The binder covered a surface of BAG family molecular chaperone regulator 1 from Meloidogyne that was formed by two helical stretches and the loop between them. This surface was rich in acidic side chains, with methionines, a phenylalanine, a leucine and arginines among them. The binder was a 65-residue minibinder that lay against it with two helices.

Target sequence: MFLIFKHNTTEFKIQIKVGNNNEGNEEIEEGESSESLPSTLGELRKQISQKTQCDITTMKLIKKGKFIIAPMEESLENLGFNENDKILVIGGSSKIDEGKEILIKYEKTHLTKLNGIFKEIDEDLSEMERNFLEGEMLNEMLRRMEKRLNEFTEHSLQHLEAIDALNIYTDNSIEEQNQRNRERRKTLVDNIQELLRANDKNILRFEQYKKSLEFPDLKP

Starting binder sequence: SKRARRRKRKRLKREGRRLLGQKLAFLRQNGGADPAVRKSTRHMARMFQDFLYDADQADIADALA

In silico complex, binder last:
């Protein structure tokens, strides 16, 4: 028996196993060979999911304006299907949003680390401004701080490039997921752009500090 | 010159160890000092420790070159 399914603009057929009560071991073996033919609602939903990427558990099936509501183990012969019945499939993609998981992991690891490095640089710069060093050690600490400030900028720009290259669109992802993931990516980008602006302020602050060491009667 | 850079690094390491020692001695002798002063002192000690670590790594790199 064939059923006709419609999901969005796509139409397809699935053959189902119904209504053949053969008693005997040979029919059981033929039943095993019919594993590609669904006989339960759960098996049917699985094949629909393979063709539509709808979630097996949350998809809705509508026949003649009525939802098909039954346990996953329900036999299809009990659901009153007829040859070439039209079934509407309603549902979105799988529950797993891989693009979301990639972006959350990136934020949790890389953005957190970058914020920590910014805080450490900011605090160390404050300590340099409060404590006078002299001679070669001062020059060495100035060189080291300048390197850290410049490397923070470079690493932040590398993160912006890496975020742009993240594969947030998976095979079979839907446009709703894609739009949310574009928004999540934009939030990551905006956060890093804010860190870059803050680091630019610290670069300026550091240059003013260096000038105050050359002209000690000038205030920062 | 390579020799001049190594001599400068040696001088800086001696000065860094002296300054670190001063900050660590302050912390050991002044447990009751203002918490902000103690925090500032620990920060400076860490900056000297970081310098000394990098200077040791530079010596190792020169020895392997």
């Amino acid at each position: 028996m064939f059923l006709i399914f419609k999901h969005n603009t796509t139409e397809f057929k699935i053959q189902i196993k119904v209504g053949n009560n053969n008693e005997g071991n040979e029919e059981i073996e033929e039943g095993e060979s019919s594993e590609s033919l669904p006989s339960t609602l759960g098996e049917l939903r699985k094949q629909i999911s393979q063709k539509t990427q709808c979630d097996i558990t949350t998809m809705k099936l509508i026949k003649k304006g009525k939802f098909i509501i039954a346990p996953m183990e329900e036999s299809l012969e009990n659901l009153g299907f007829n040859e070439n019945d039209k079934i509407l499939v309603i549902g979105g993609s799988s529950k797993i949003d891989e693009g979301k998981e990639i972006l959350i992991k990136y934020e949790k690891t890389h953005l957190t680390k970058l914020n920590g490095i910014f805080k450490e640089i900011d605090e160390d710069l404050s300590e340099m401004e409060r404590n006078f060093l002299e001679g070669e050690m001062l020059n060495e600490m100035l060189r080291r701080m300048e390197k850290r400030l410049n490397e923070f900028t470079e690493h932040s720009l590398q993160h912006l490039e890496a975020i742009d290259a993240l594969n947030i669109y998976t095979d079979n992802s839907i446009e709703e997921q894609n739009q949310r993931n574009r928004e999540r990516r934009k939030t990551l980008v905006d956060n890093i752009q804010e860190l870059l602006r803050a680091n630019d302020k610290n670069i300026l602050r550091f240059e003013q500090y260096k000038k105050s060491l050359e002209f000690p009667d000038l205030k920062p | 010159s390579k020799r001049a850079r190594r001599r400068k690094r040696k001088r800086l390491k001696r000065e860094g160890r002296r300054l670190l020692g001063q900050k660590l001695a302050f912390l050991r002798q002044n447990g009751g000092a203002d918490p902000a002063v103690r925090k500032s002192t620990r920060h400076m000690a860490r900056m000297f420790q970081d310098f000394l670590y990098d200077a040791d790594q530079a010596d190792i790199a020169d020895a392997l070159a």

All structures and outcomes here were computed predictions, and none was tested by experiment. Each variant was made from the best design up to that point, called the reference, and compared with it. Replacements were always in the binder.

## Variant 1: position 46

With R to K at position 46, predicted recognition of the target was about equal to that of the reference. On the binder's second helix, R46 had rested against target E120 and formed salt bridges with E120 and D124. The lysine kept only the bridge to D124, suggesting that this position's contact with E120 mattered little. The starting design remained the reference.

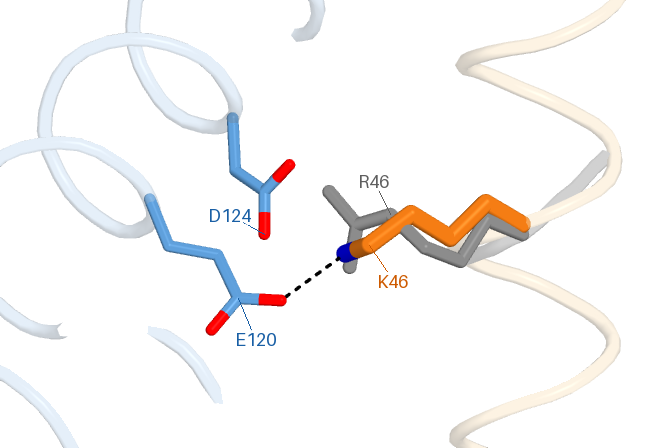
R to K at position 46 beside target E120 and D124, with the old side chain in gray, the new one in orange and target residues in blue. Throughout, dashed lines are the polar contacts of just the one model drawn; the text follows the consensus of the predictions, so the two can differ.

## Variant 2: position 51

F to Y at position 51 probably made no difference to modelled binding. F51, on the second helix, had lain against target M137, E140, M141 and R144, and the tyrosine kept all of these but M141. The aromatic ring apparently did much the same job with a hydroxyl attached. The replacement was not kept.

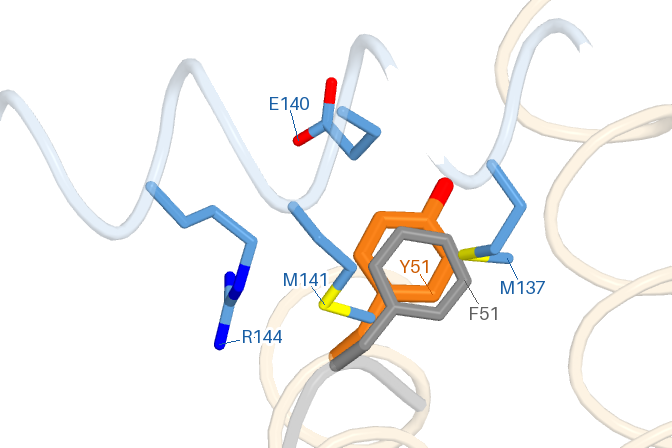
F to Y at position 51, with target M137, E140, M141 and R144.

## Variant 3: position 65

A to E at position 65 seemed neutral for predicted binding. This was the binder's last residue, in a loop, and neither side chain made lasting contact with the target. The added charge presumably had no partner to attract or repel, and the reference stayed the same.

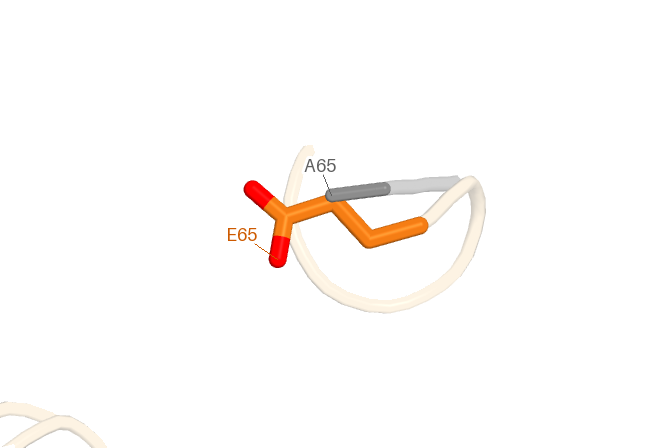
A to E at position 65, with no target residue near enough to be drawn.

## Variant 4: position 43

H to R at position 43 was classed as strongly affinity-enhancing in the prediction. On the second helix, H43 had leaned on target E123 and E127 and made a hydrogen bond to D124. The arginine preserved that packing and formed salt bridges with E120, E123 and D124. Its long side chain and broad, positively charged tip probably suited this acidic cluster far better than a short, mostly uncharged histidine.

Nearby, binder R46 stopped resting against target E120, and binder D50 no longer sat close to the like charge of E120. This variant became the reference.

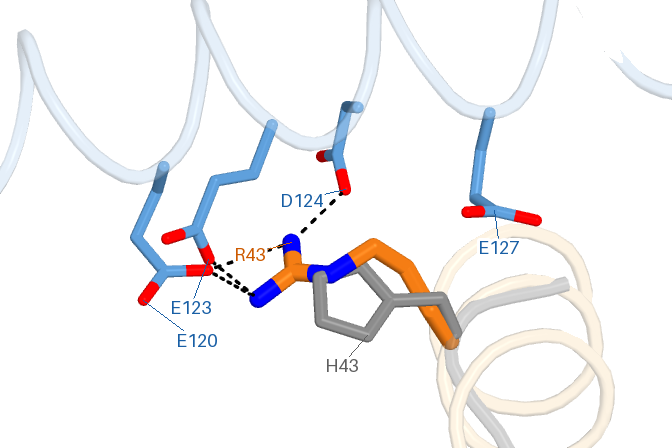
H to R at position 43, with target E120, E123, D124 and E127.

## Variant 5: positions 43 and 46

R to K at position 43, together with R to G at position 46, was predicted to be highly detrimental to binding. K43 bridged and touched the same target residues as R43, and position 46 had no stable contact before or after, so the contacts did not explain the loss. Glycine may have destabilized the second helix, or lysine may have held the acidic cluster less well. Neither replacement was kept.

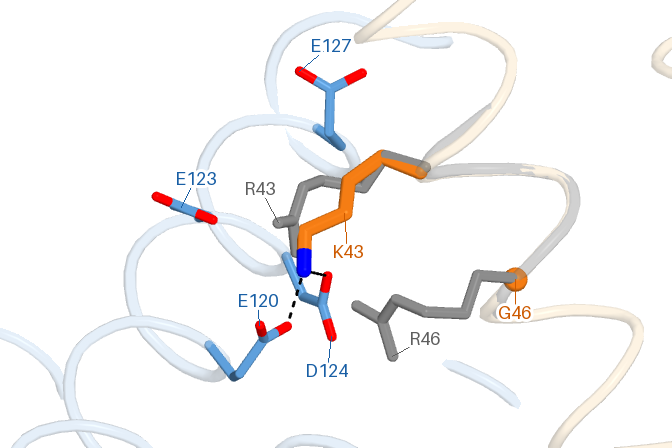
R to K at position 43 and R to G at position 46, with target E120, E123, D124 and E127.

## Variant 6: positions 44 and 54

M to A at position 44 with D to E at position 54 produced looser predicted binding than the reference. Both sat on the second helix. M44 had lain along target E127, N131 and L133, whereas the small alanine touched only F132. E54 retained the salt bridge that D54 had made with target R144. Reduced packing at position 44 was a plausible cause, although the longer acid at position 54 could not be excluded. The pair was dropped.

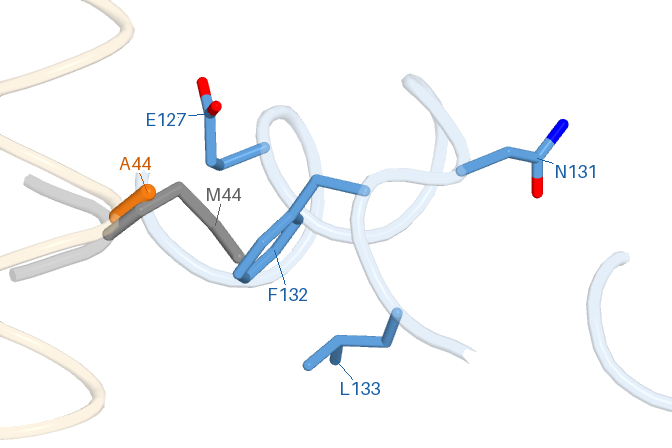
M to A at position 44, with target E127, N131, F132 and L133.

## Variant 7: position 11

With R to N at position 11, modelled recognition of the target was poorer than in the reference. R11, on the first helix, had formed a salt bridge with target E136. The shorter, neutral asparagine found no lasting partner, so the loss of that charge pair was the likely cost. R11 was retained.

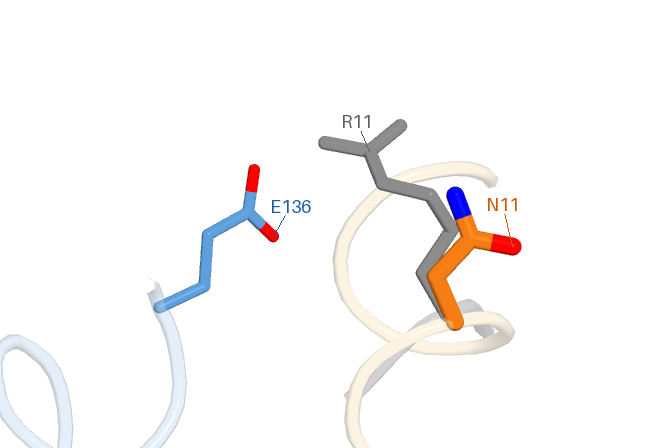
R to N at position 11, with target E136.

## Variant 8: position 44

M to Q at position 44 probably improved binding, as modelled. The glutamine gave up the methionine's contacts with target N131 and L133, but lay against E127 and F132 and added a hydrogen bond to E127. A side chain of similar length with a polar tip seemed to suit this boundary between acidic and hydrophobic surface.

Binder R43 also gained a hydrogen bond to the backbone of target E120 and lost its packing against E123, while binder D50 came near the like charge of target D124. The variant, carrying R43 and Q44, became the reference.

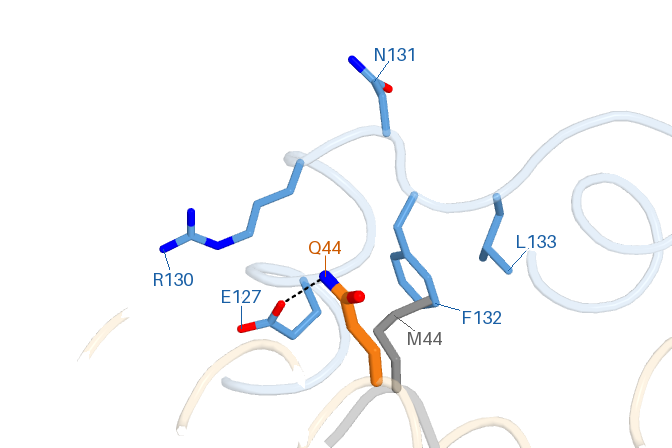
M to Q at position 44, with target E127, R130, N131, F132 and L133.

## Variant 9: positions 23 and 40

K to G at position 23 with S to E at position 40 seemed to hurt predicted binding severely. K23, on the first helix, had only grazed target F132, and S40, on the second, had made a hydrogen bond to target E127. The variant could not be placed reliably on the target, so its contacts were unknown. Repulsion between the new glutamate and E127 was one possible cause, and a helix loosened by glycine was another. Neither replacement was carried forward.

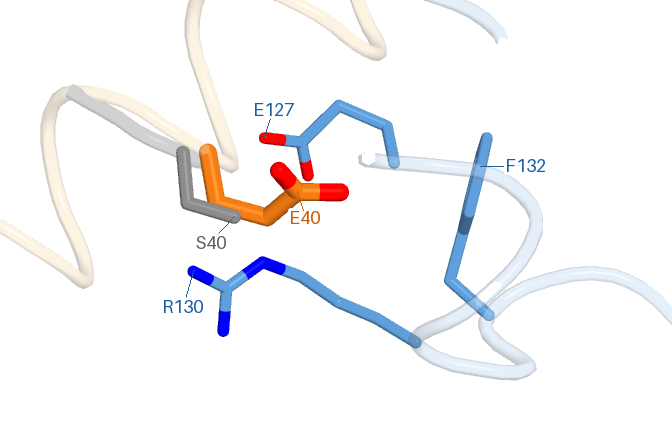
S to E at position 40, with the variant laid onto the reference pose beside target E127, R130 and F132.

## Variant 10: position 43

R to Y at position 43 was classed as strongly affinity-reducing in the prediction. The tyrosine rested on target E123 and E127 but lacked the arginine's salt bridges and its hydrogen bond to the E120 backbone. Binder R46 now touched target E120 and bridged to D124, while approaching the like charge of target R148. This apparently could not make up for removing the positive charge from position 43, and R43 stayed.

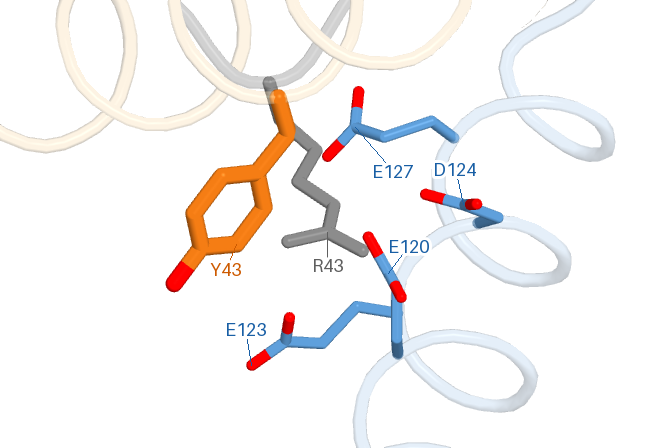
R to Y at position 43, with target E120, E123, D124 and E127.

## Variant 11: positions 23 and 47

For computed binding, K to L at position 23 with M to I at position 47 was highly detrimental. L23 lost the lysine's faint contact with target F132. On the second helix, M47 had stretched across target D124, E127, M128 and F132, whereas the isoleucine met D124 and M141. Binder L19 and F51 both lost contact with target M137, although binder D50 no longer lay near target D124.

A shorter, branched side chain may have fitted poorly where the flexible methionine had been, but its effect was not separated from that of L23. The reference was unchanged.

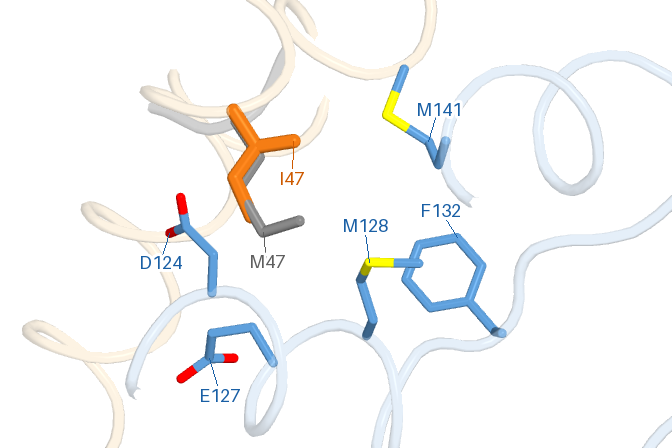
M to I at position 47, with target D124, E127, M128, F132 and M141.

## Variant 12: positions 23 and 40

K to R at position 23 with S to A at position 40 gave looser modelled binding than the reference. R23 brushed target F132 as the lysine had. A40, having no hydroxyl, lost the hydrogen bond to target E127 and scarcely reached it. Binder R43 exchanged its hydrogen bond to the target E120 backbone for packing against E123, and binder L19 left target M137. The missing hydrogen bonds offered a likely explanation, though neither replacement was tested alone. Both were dropped.

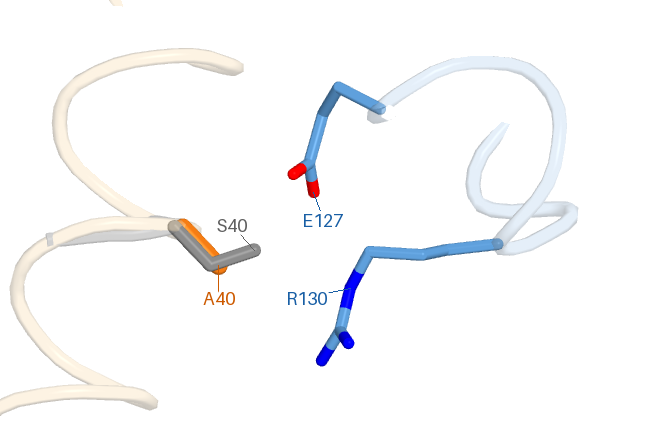
S to A at position 40, with target E127 and R130.

## Variant 13: positions 36 and 48

With A to D at position 36 and F to L at position 48, predicted recognition about matched that of the reference. Both lay on the second helix, where position 36 had no persistent target contact in either form. F48 had nestled against target F132, L133, M137 and M141, while the leucine only skimmed L133 and M141. Binder L19 also lost target M137. The contacts did not explain why so much packing could go at no evident cost. The reference was retained.

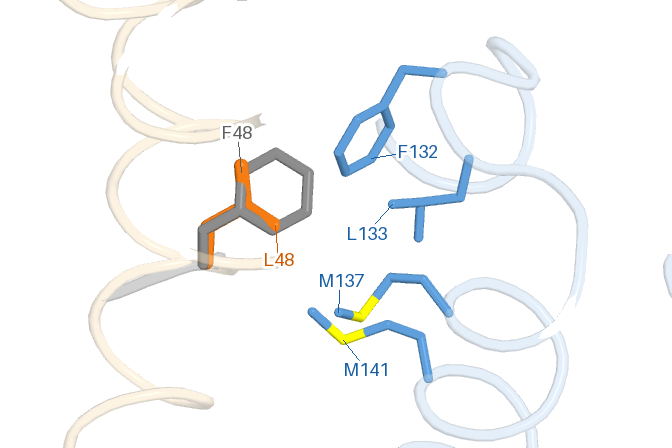
F to L at position 48, with target F132, L133, M137 and M141.

## Variant 14: positions 12 and 54

L to I at position 12 with D to Q at position 54 probably impaired modelled binding. On the first helix, I12 covered target E136, M137 and E140 as the leucine had. The neutral Q54 lost the salt bridge to target R144 and made only glancing contact with it. Binder F51 also lost R144 and binder E15 lost target M137, while binder K8 gained a bridge to target E140. The weaker hold on R144 seemed the likelier cause, but isoleucine's shape may have contributed. The pair was not kept.

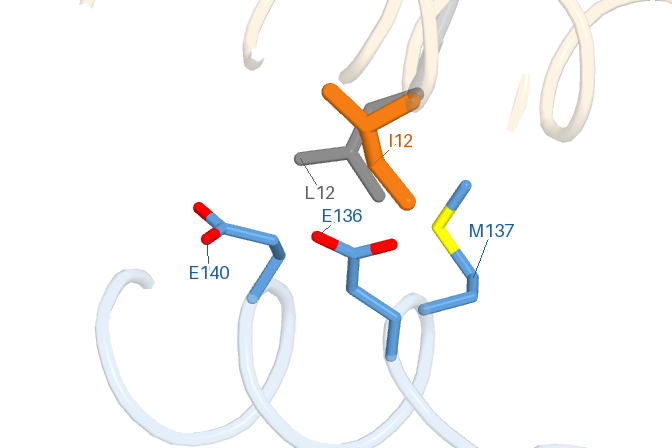
L to I at position 12, with target E136, M137 and E140.

## Variant 15: position 19

L to H at position 19 seemed to hurt predicted binding. L19, on the first helix, had rested on target M137, whereas the histidine made no sustained contact. Binder Q44 also lost its packing against target E127. A polar ring was probably a poorer neighbor for the methionine than leucine, and L19 stayed.

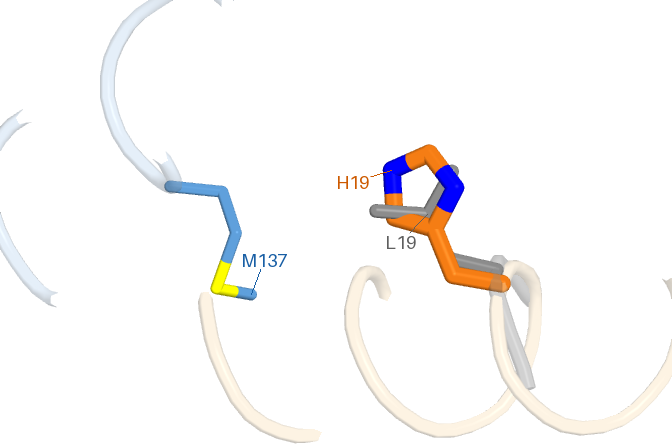
L to H at position 19, with target M137.

## Variant 16: position 51

F to Y at position 51, now in a binder carrying R43 and Q44, was classed as affinity-neutral in the prediction. As in variant 2, the tyrosine kept target M137, E140 and R144 and lost M141. Either ring appeared acceptable in both backgrounds, and the reference kept F51.

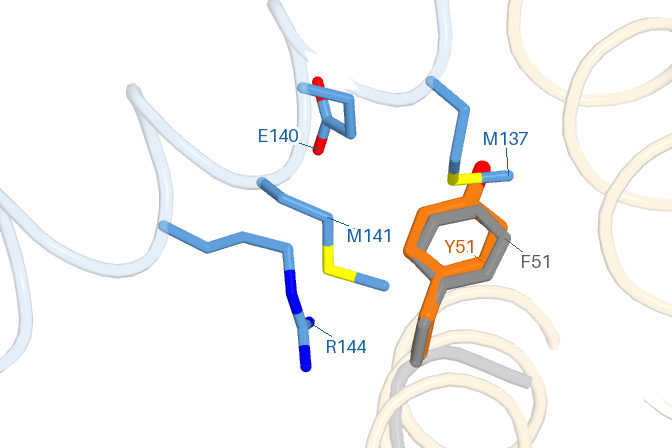
F to Y at position 51, with target M137, E140, M141 and R144.

## Variant 17: position 12

L to K at position 12 was predicted to be highly detrimental to binding. The leucine's packing against target E136, M137 and E140 gave way to a salt bridge with E140, and the binder shifted on the target. Neither that bridge nor the separation of binder D50 from target D124 compensated. Despite its acidic neighbors, this position seemed to need a hydrophobic side chain against M137. The replacement was rejected.

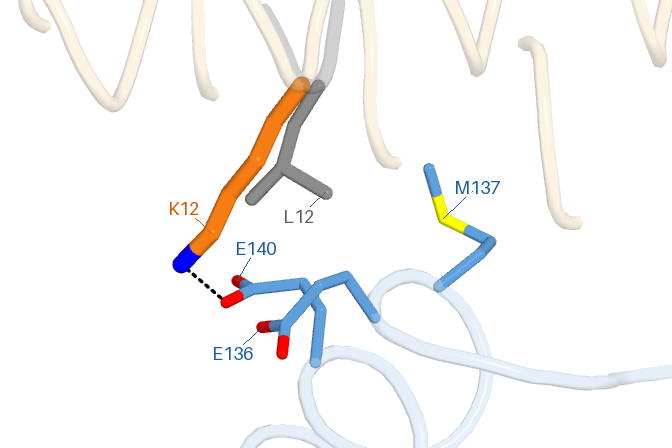
L to K at position 12, with target E136, M137 and E140.

## Variant 18: positions 29 and 31

Q to D at position 29 with G to P at position 31 produced tighter predicted binding than the reference. Position 29 lay late in the first helix and position 31 in the following loop. Neither engaged the target steadily before or after, so their contacts did not explain the gain. Proline may have stiffened the link between the helices, but the two replacements were not tested separately. This variant became the reference.

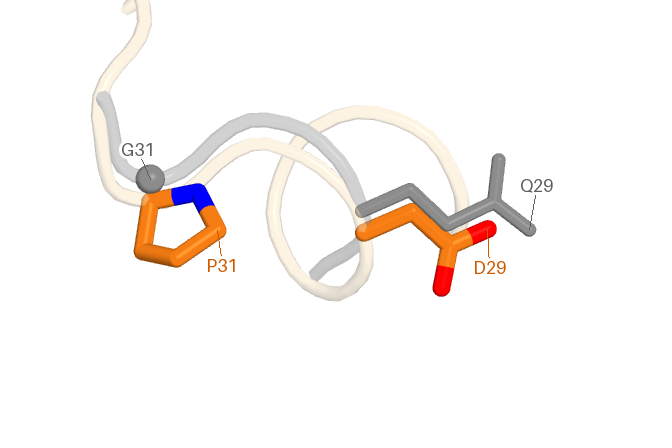
Q to D at position 29 and G to P at position 31, with no target residue near enough to be drawn.

## The resulting design

Variant 18 was the best design overall. It differed from the start by D29, P31, R43 and Q44, was predicted to bind far better, and had a confidently modelled interface.

Final binder sequence: SKRARRRKRKRLKREGRRLLGQKLAFLRDNPGADPAVRKSTRRQARMFQDFLYDADQADIADALA

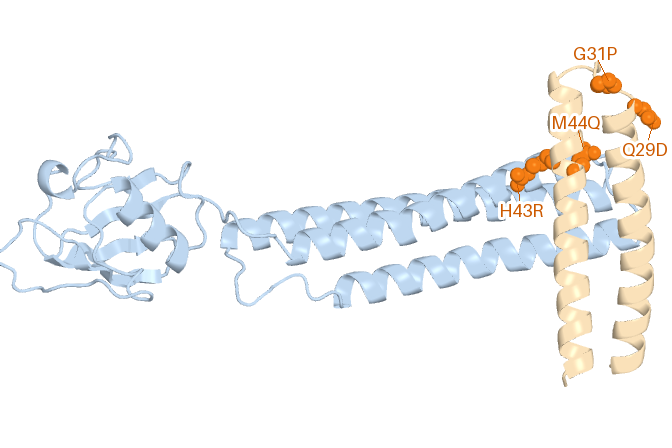
The whole final complex, with the target in pale blue, the binder in pale orange and the side chains that differ from the start as orange spheres.

## What the predictions favored

Above all, the predictions favored arginine at binder position 43, facing target E120, E123 and D124. Beside target E127 they favored neutral hydrogen-bonding side chains: glutamine at position 44 and, on the evidence of paired replacements, serine at position 40. Complementary charges were preferred elsewhere, with arginine at position 11 for target E136 and probably an acid at position 54 for target R144.

The target's hydrophobic patch of M128, F132, L133, M137 and M141 was best served by leucine at binder positions 12 and 19, although L19 made no steady contact in the final model, and probably by methionine at position 47. Position 51 accepted phenylalanine or tyrosine, and position 48 tolerated leucine alongside D36. Away from the interface, D29 and P31 were favored as a pair.

The predictions argued against tyrosine or histidine at position 43, asparagine at position 11, lysine at position 12 and histidine at position 19. Less directly, they also argued against glycine within either helix and an acid at position 40, facing target E127.